# Tuning an antibody Fv against an Enterococcus N-acetyltransferase

The starting design was an antibody Fv set against an N-acetyltransferase from Enterococcus. Nothing was measured in a lab: the structures and the effects of mutations are all computed predictions.

Target: MAFVEEKNRFIAMNDAQEVMGEITYSPAGEHLWIIDHTQVNDQFRGQKVGNQLVEHLASEARNRKKKILPLCPFAKKITENDFENYQDILH

Starting design: VH: QVQLQQPGAELVKPGASVKLSCKASGYTYTNIIINWVKQRPGQGLEWIGNIELDDGYTHYNEKFKNKATLTVDTSSSTAYMQLSSLTSDDSAVYYCANFYYPKNYWGQGTLVTVSA VL: DIVMTQAAPSVPVTPGESVSISCRSSKSLDEEYGFFFLYWFLQRPGQSPQLLIYRASDRFSGVPDRFSGSGSGTAFTLRISRVEAEDVGVYYCLQMFLYPATFGAGTKLELK

Modelled complex:
Amino acid sequence: MAFVEEKNRFIAMNDAQEVMGEITYSPAGEHLWIIDHTQVNDQFRGQKVGNQLVEHLASEARNRKKKILPLCPFAKKITENDFENYQDILH
Amino acid sequence: QVQLQQPGAELVKPGASVKLSCKASGYTYTNIIINWVKQRPGQGLEWIGNIELDDGYTHYNEKFKNKATLTVDTSSSTAYMQLSSLTSDDSAVYYCANFYYPKNYWGQGTLVTVSA
Amino acid sequence: DIVMTQAAPSVPVTPGESVSISCRSSKSLDEEYGFFFLYWFLQRPGQSPQLLIYRASDRFSGVPDRFSGSGSGTAFTLRISRVEAEDVGVYYCLQMFLYPATFGAGTKLELK
Repeated sequence: MAFVEEKNRFIAMNDAQEVMGEITYSPAGEHLWIIDHTQVNDQFRGQKVGNQLVEHLASEARNRKKKILPLCPFAKKITENDFENYQDILH
Repeated sequence: QVQLQQPGAELVKPGASVKLSCKASGYTYTNIIINWVKQRPGQGLEWIGNIELDDGYTHYNEKFKNKATLTVDTSSSTAYMQLSSLTSDDSAVYYCANFYYPKNYWGQGTLVTVSA
Repeated sequence: DIVMTQAAPSVPVTPGESVSISCRSSKSLDEEYGFFFLYWFLQRPGQSPQLLIYRASDRFSGVPDRFSGSGSGTAFTLRISRVEAEDVGVYYCLQMFLYPATFGAGTKLELK
């Protein structure tokens, strides 16, 4: 699984270059990303693509000194259920 | 096109339970979140709770936690809300909806009438 | 719970006039970015609600530009310029910052 960055989003792709899912955010000021959408294509169900998308966005936010604020319910669920992993960057 | 299909009406007796359905169709993604909203005749909207279609993860408005039970049948892409111990205060239209940006999908609502 | 207050239960208007509908939250949603979690819905007579405005000020796809939203902190406003007959209905604000999500009581727009 590889991640491709586009304007305000990350796309998960497999080795066949098929899009597996995406996560989008809205920059808010200089230091915050609001996570507004997380989608996983149905054919890739059960591979933890959504979890990995949130984790990748969080890693990129951390490297760029951004906090995150989940708006999207899926991202809220992931960060709530693994609070220890995300607490340092949650707004 | 995502559509949310609800039955039009349910007539039930006081003290009984009713299970309302919301069938989602036309989606190609996981992560569909169904909200349930109550509207009594001539009154405003009240959020009951939500549920994720894929795994049944729920949030409840505490006001409704002893009245409503949210479940899913993932194989049929259908969300359910069971209302228990019905009284006249439960007579209302109940909507299911997915309105988290960029989505704006509402069912047509189910009119529940609790009648002695 | 965050209480959303729409102080006016109804607003009479003459077609072609502009109106504003207010919504206040019982506490600030988020100090700087709470407006991302503020939505406006229109429910026309006999219909399901429909999304008009998200993130306090952004129009949903297909919503006419005579609808605009503004506000932050605890005070939010929906403005409708050049009101038309099809704008009749009840307008609800919604916050989704904290669970439970909460609606305002609604403001009915009526033609004089």

Numbering runs sequentially along each chain, not by an antibody scheme. Heavy and light residues belong to the binder.

Heavy CDR-H1 lay along target T38 to D42, with heavy T28 and T30 making backbone hydrogen bonds. Acidic residues in CDR-H2 paired with target R45 and K77, while heavy I33 and Y100 rested on target P73. In CDR-L1, light Y33, F36 and F37 covered a largely hydrophobic patch that included target L32, I34, L69 and L71.

## Step 1: heavy D55E, light Y39I

Heavy D55 formed a salt bridge with target K77, and light Y39 only grazed target L71. With heavy D55E and light Y39I, the binder was predicted to hold the target far less firmly.

No reliable pose emerged, so the starting design stayed. Glutamate keeps the charge but adds length, and losing the tyrosine may have disturbed the Fv's own packing. Either could have been responsible.

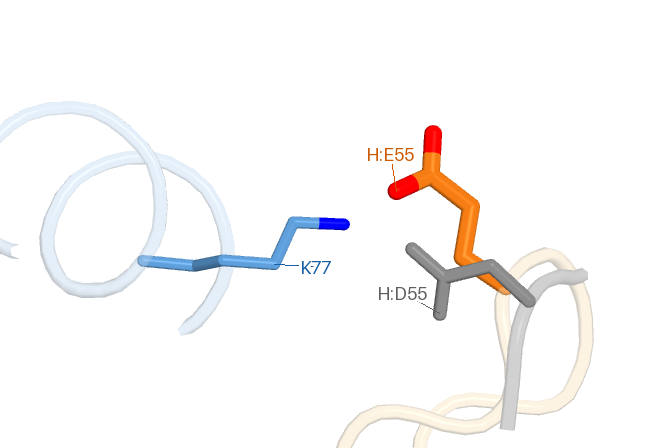
Heavy D55E near target K77, overlaid on the earlier pose, with the old side chain gray, the new one orange and target residues blue. Here and below, any dashes link polar atoms that lie close in one sampled model; the description keeps to bonds found in a majority of the models.

## Step 2: heavy Y29H/Y57E, light F35Y/F37L

Heavy Y29 lay against target Q39 and N41, and heavy Y57 leaned on target K77 while hydrogen bonding to E80. Light F37 touched target L69 and L71, whereas light F35 had no lasting contact. The predicted effect on binding was favorable, and all four mutations were carried forward.

Heavy H29 kept target Q39, and heavy E57 made a salt bridge to target K77 as heavy E52 lost its own. Neither new light residue touched the target steadily, but light Y33 reached target L69 and light F36 reached L71. Heavy N31 and light D30 each lost a hydrogen bond. Rearranged charge pairing or packing may have helped, though no mutation can be credited individually.

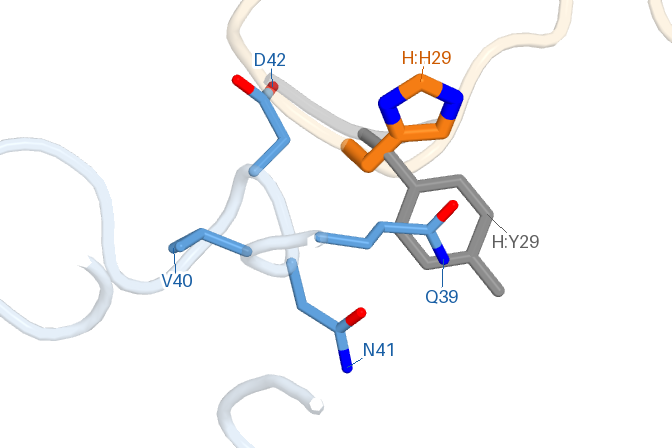
Heavy Y29H beside target Q39, V40, N41 and D42.

## Step 3: heavy H29D/I33L, light Y33F/F36Y

Heavy H29 touched target Q39, and heavy I33 touched P73. Light Y33 covered target A28, L32, I34 and L69, and light F36 covered S26, I34 and L71. With these four mutations, modelled affinity fell sharply.

The complex had no dependable pose, and the step 2 design stayed. Three of the swaps look conservative, but they altered branching or hydroxyl groups at packed positions, with no way to separate their effects here.

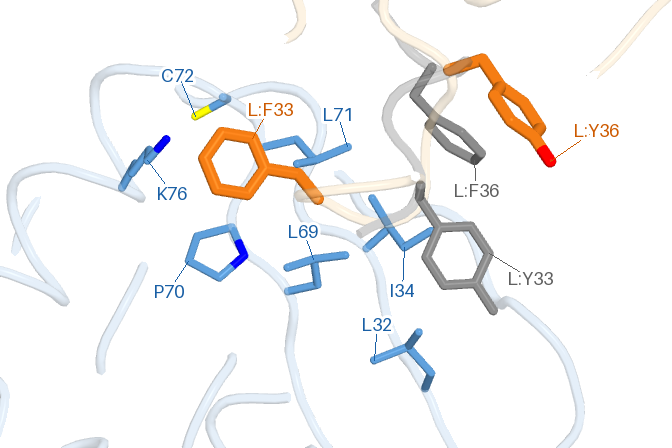
Light Y33F/F36Y overlaid on the earlier pose, near target L32, I34, L69 and L71.

## Step 4: heavy I33T

Heavy I33 rested on the ring of target P73. Basically, I33T pushed predicted binding a long way downward.

The variant could not be placed confidently and was dropped. Threonine keeps the beta branch but is smaller and more polar, so it probably covered the proline less well in this setting.

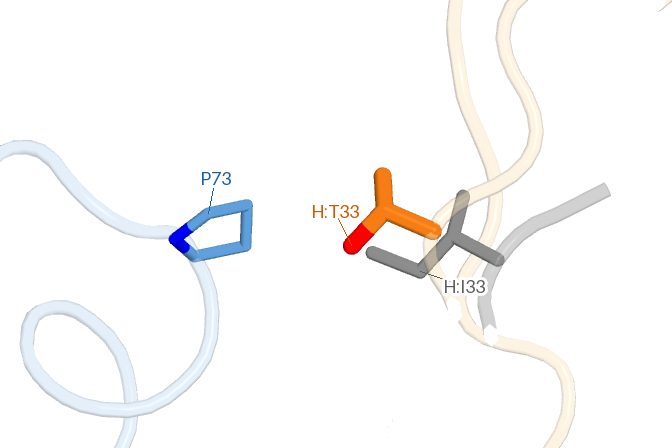
Heavy I33T next to target P73.

## Step 5: light Y33F

Light Y33 spread across target A28, L32, I34 and L69. The model suggested that Y33F left affinity much lower than before.

No trustworthy pose remained, and the tyrosine stayed. Only a hydroxyl had been removed, which the contacts in the best design so far don't explain. The tyrosine had bonded to the backbone of target A28 in the starting design, so a polar role is plausible.

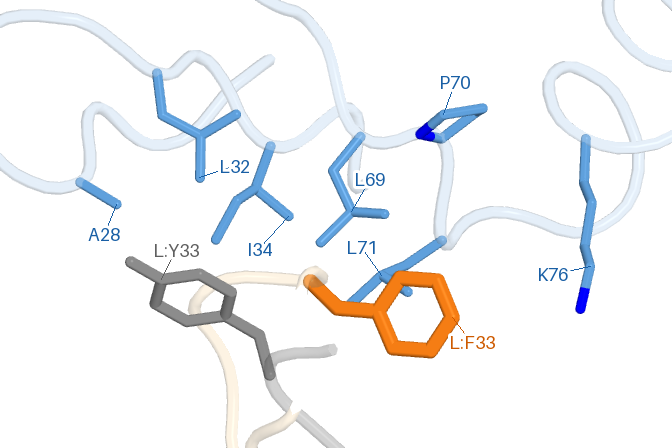
Light Y33F overlaid on the earlier pose, near target A28, L32, I34 and L69.

## Step 6: heavy N31L/E57Q

Heavy N31 sat against target F74, and heavy E57 paired with target K77. With N31L/E57Q, the binder was expected to grip the target much more loosely.

The pair gave no convincing pose and was discarded. Glutamine cannot form the salt bridge, and leucine lacks asparagine's polar amide, so either change may have contributed.

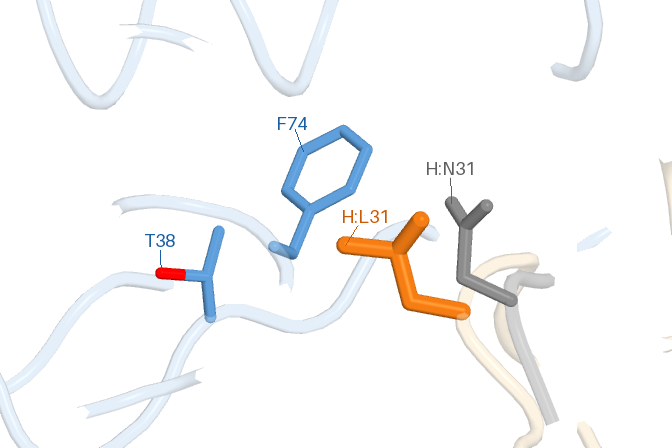
Heavy N31L overlaid on the earlier pose, beside target T38 and F74.

## Step 7: heavy D54Q/K103Q, light Y33V/R55K

Heavy D54 paired with target R45, and heavy K103 brushed H37 and Q39. Light Y33 covered the hydrophobic patch, while light R55 hydrogen bonded to target S26 and formed a salt bridge with D36. The computed effect on binding was strongly unfavorable.

The pose was uncertain, and nothing was kept. Removing light Y33's ring fits the sensitivity seen in step 5, but neutralizing heavy D54 or shortening light R55 could also have hurt.

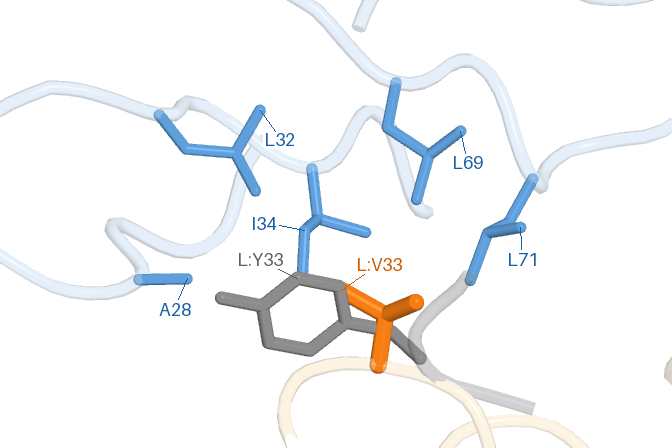
Light Y33V near target A28, L32, I34, L69 and L71.

## Step 8: heavy Y100M

Heavy Y100, in CDR-H3, hydrogen bonded to the backbone of target D36 and C72 and packed against C72 and P73. With Y100M, predicted affinity fell.

Methionine kept only the contact with target P73. It offers a nonpolar surface but no hydroxyl, so the lost hydrogen bonds and reduced packing likely explain the drop. The tyrosine stayed.

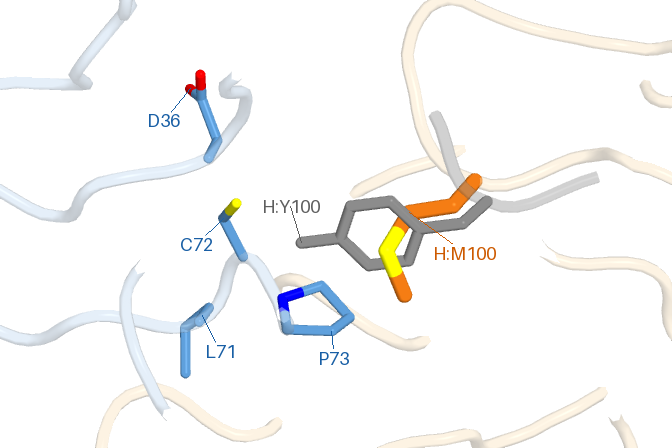
Heavy Y100M among target D36, L71, C72 and P73.

## Step 9: heavy E57S, light F36V

Heavy E57 paired with target K77, and light F36 lay over target S26, I34 and L71. Together, the two mutations drove modelled binding steeply downward.

No clear pose was found, so the step 2 design remained. Serine gives up the charge and valine much of the bulk. Both may have been too short to reach their partners.

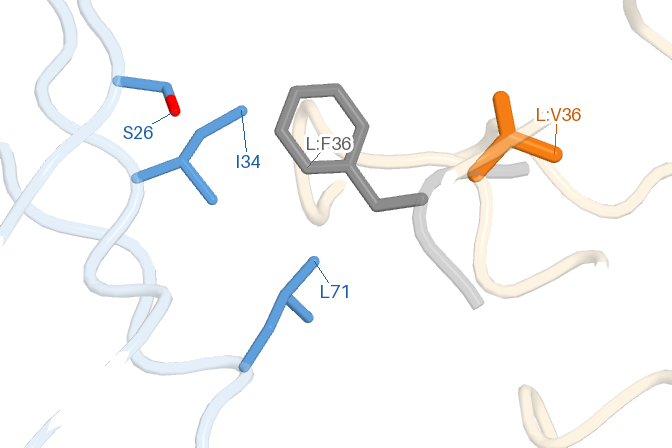
Light F36V overlaid on the earlier pose, facing target S26, I34 and L71.

## Step 10: heavy T30I/P102R

Heavy T30 made a backbone hydrogen bond with target V40 and touched R45, while heavy P102 lay against target H37. The model suggested that T30I/P102R left affinity higher than before, making this the best design so far.

Heavy I30 kept the backbone bond and packed against target V40, D42 and R45. Heavy R102 only skimmed target T24, D36 and H37. Heavy Y100 gained packing on target D36, while light R55 lost its salt bridge there. The isoleucine's extra packing is an appealing explanation, but replacing the proline may also have helped CDR-H3 settle.

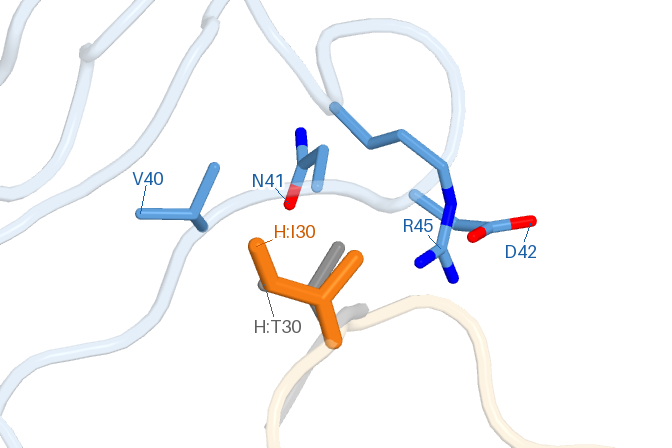
Heavy T30I beside target V40, N41, D42 and R45.

## Step 11: heavy I33T

In the step 10 design, heavy I33 still rested on target P73. With I33T, the binder was predicted to hold the target far more weakly.

This time a pose survived, but the threonine made no consistent target contact. Heavy N31 gained hydrogen bonds to the backbone of target T38 and V40, and heavy D54 lost its salt bridge to target R45. The gains apparently did not cover the losses, and isoleucine stayed.

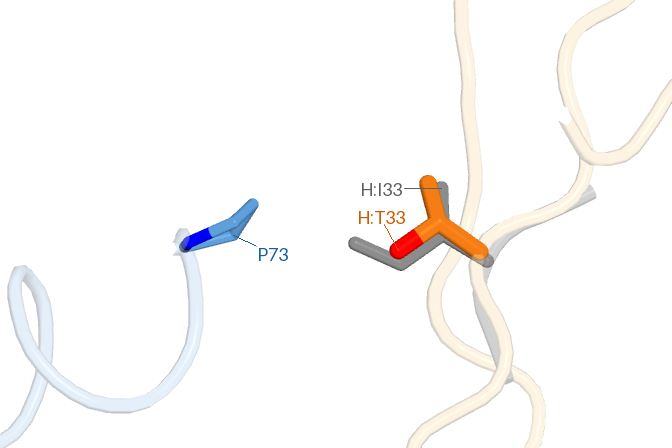
Heavy I33T with target P73.

## Step 12: heavy I33R, light F36L

Heavy I33 touched target P73, and light F36 touched target S26, I34 and L71. For this pair, the predicted effect on binding was very unfavorable.

It produced no credible pose and was set aside. A long, charged arginine seems a poor partner for the proline, though this step alone could not separate it from the leucine.

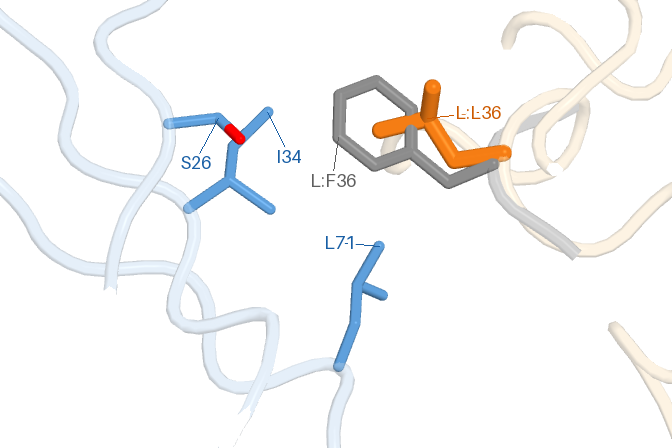
Light F36L overlaid on the earlier pose, near target S26, I34 and L71.

## Step 13: heavy I33T/E57Y

Heavy I33 packed against target P73, and heavy E57 paired with target K77. With I33T/E57Y, computed affinity stayed about where it was, so the step 10 design was retained.

Heavy T33 now touched target P73. The restored heavy Y57 lay against target K77 and N81 and hydrogen bonded to E80. As in step 11, heavy N31 gained two hydrogen bonds and heavy D54 lost its salt bridge. Heavy Y101 and light R55 also lost a hydrogen bond each.

The only sequence difference from step 11 was E57Y, so the tyrosine offset the threonine's predicted cost, perhaps by steadying this side of the interface.

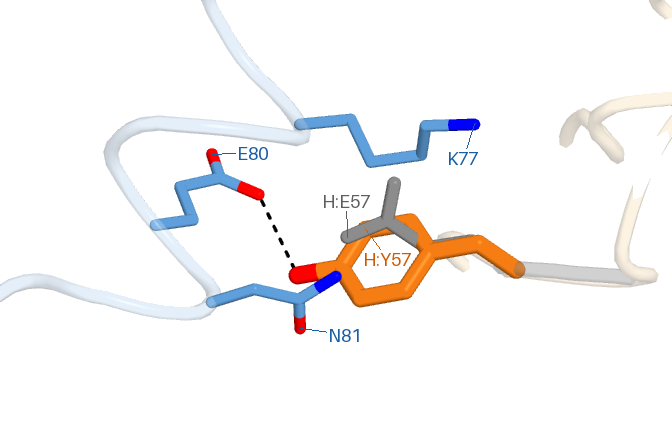
Heavy E57Y near target K77, E80 and N81, with the old binder overlaid on the new pose.

## Step 14: light F36L

Light F36 covered target S26, I34 and L71. On its own, F36L pushed predicted binding upward, and it was carried forward.

The leucine gave up target S26 but kept I34 and L71. Light L37 also reached target L71, and light E32 hydrogen bonded to target H91. Heavy Y101 traded a hydrogen bond with target D36 for packing on H37. The smaller side chain may have let neighboring residues settle closer. This result also points to heavy I33R as the likely problem in step 12.

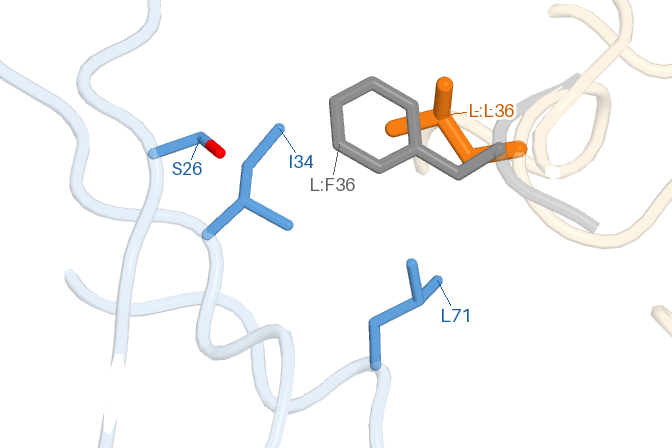
Light F36L facing target S26, I34 and L71.

## Step 15: heavy T28P, light Y33F

Heavy T28 made a backbone hydrogen bond with target D42, and light Y33 covered target A28, L32, I34 and L69. The model suggested that these mutations left affinity far lower than before.

No reliable pose formed, and neither was kept. Proline restricts the backbone and has no amide hydrogen to donate, but light Y33F had been damaging alone in step 5 and might account for the whole loss.

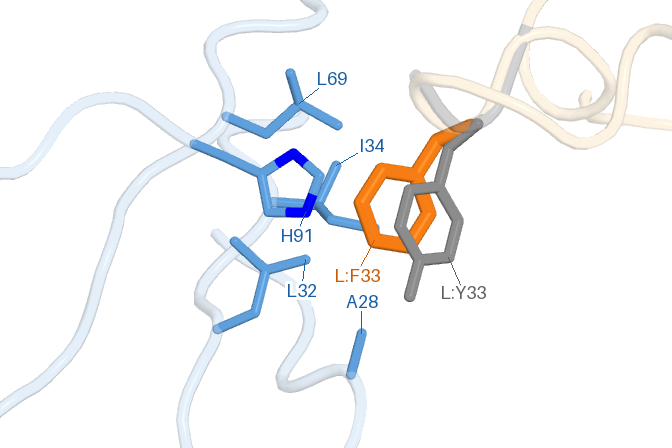
Light Y33F overlaid on the earlier pose, near target A28, L32, I34, L69 and H91.

## The final design and what the target wants

The best design overall came from step 14 and carried heavy Y29H/T30I/Y57E/P102R and light F35Y/F36L/F37L. It had a confidently modelled interface and was predicted to bind far better than the start.

Final design: VH: QVQLQQPGAELVKPGASVKLSCKASGYTHINIIINWVKQRPGQGLEWIGNIELDDGETHYNEKFKNKATLTVDTSSSTAYMQLSSLTSDDSAVYYCANFYYRKNYWGQGTLVTVSA VL: DIVMTQAAPSVPVTPGESVSISCRSSKSLDEEYGYLLLYWFLQRPGQSPQLLIYRASDRFSGVPDRFSGSGSGTAFTLRISRVEAEDVGVYYCLQMFLYPATFGAGTKLELK

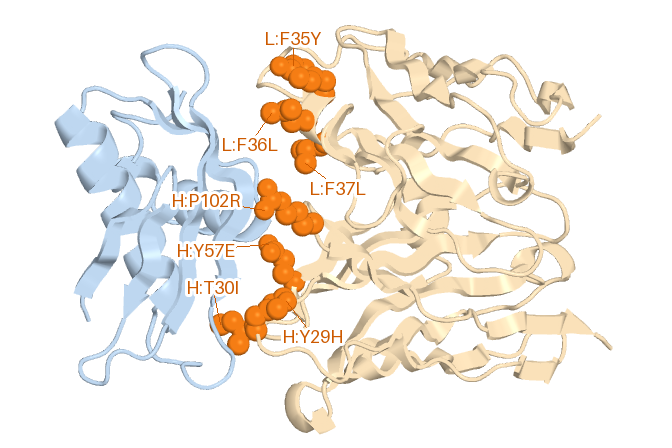
The final complex, with the target pale blue, the binder pale orange and side chains that differ from the start as orange spheres.

On the target's hydrophobic patch, the predictions favored tyrosine at light 33 and leucine over phenylalanine at light 36, facing target I34 and L71. Around target P73, they favored heavy Y100, which both packed and hydrogen bonded, and isoleucine at heavy 33. Threonine was tolerated there only alongside heavy Y57.

The favored design also kept backbone bonds from heavy T28 and I30 to target D42 and V40. Its charges complemented the target's: heavy D54 met target R45, heavy D55 and E57 met K77, and light R55 again met D36. These features were not isolated by single mutations, so their individual worth is less certain.

The predictions argued most clearly against removing the hydroxyl of light Y33, replacing heavy Y100 with methionine, or shrinking heavy I33 to threonine without compensation.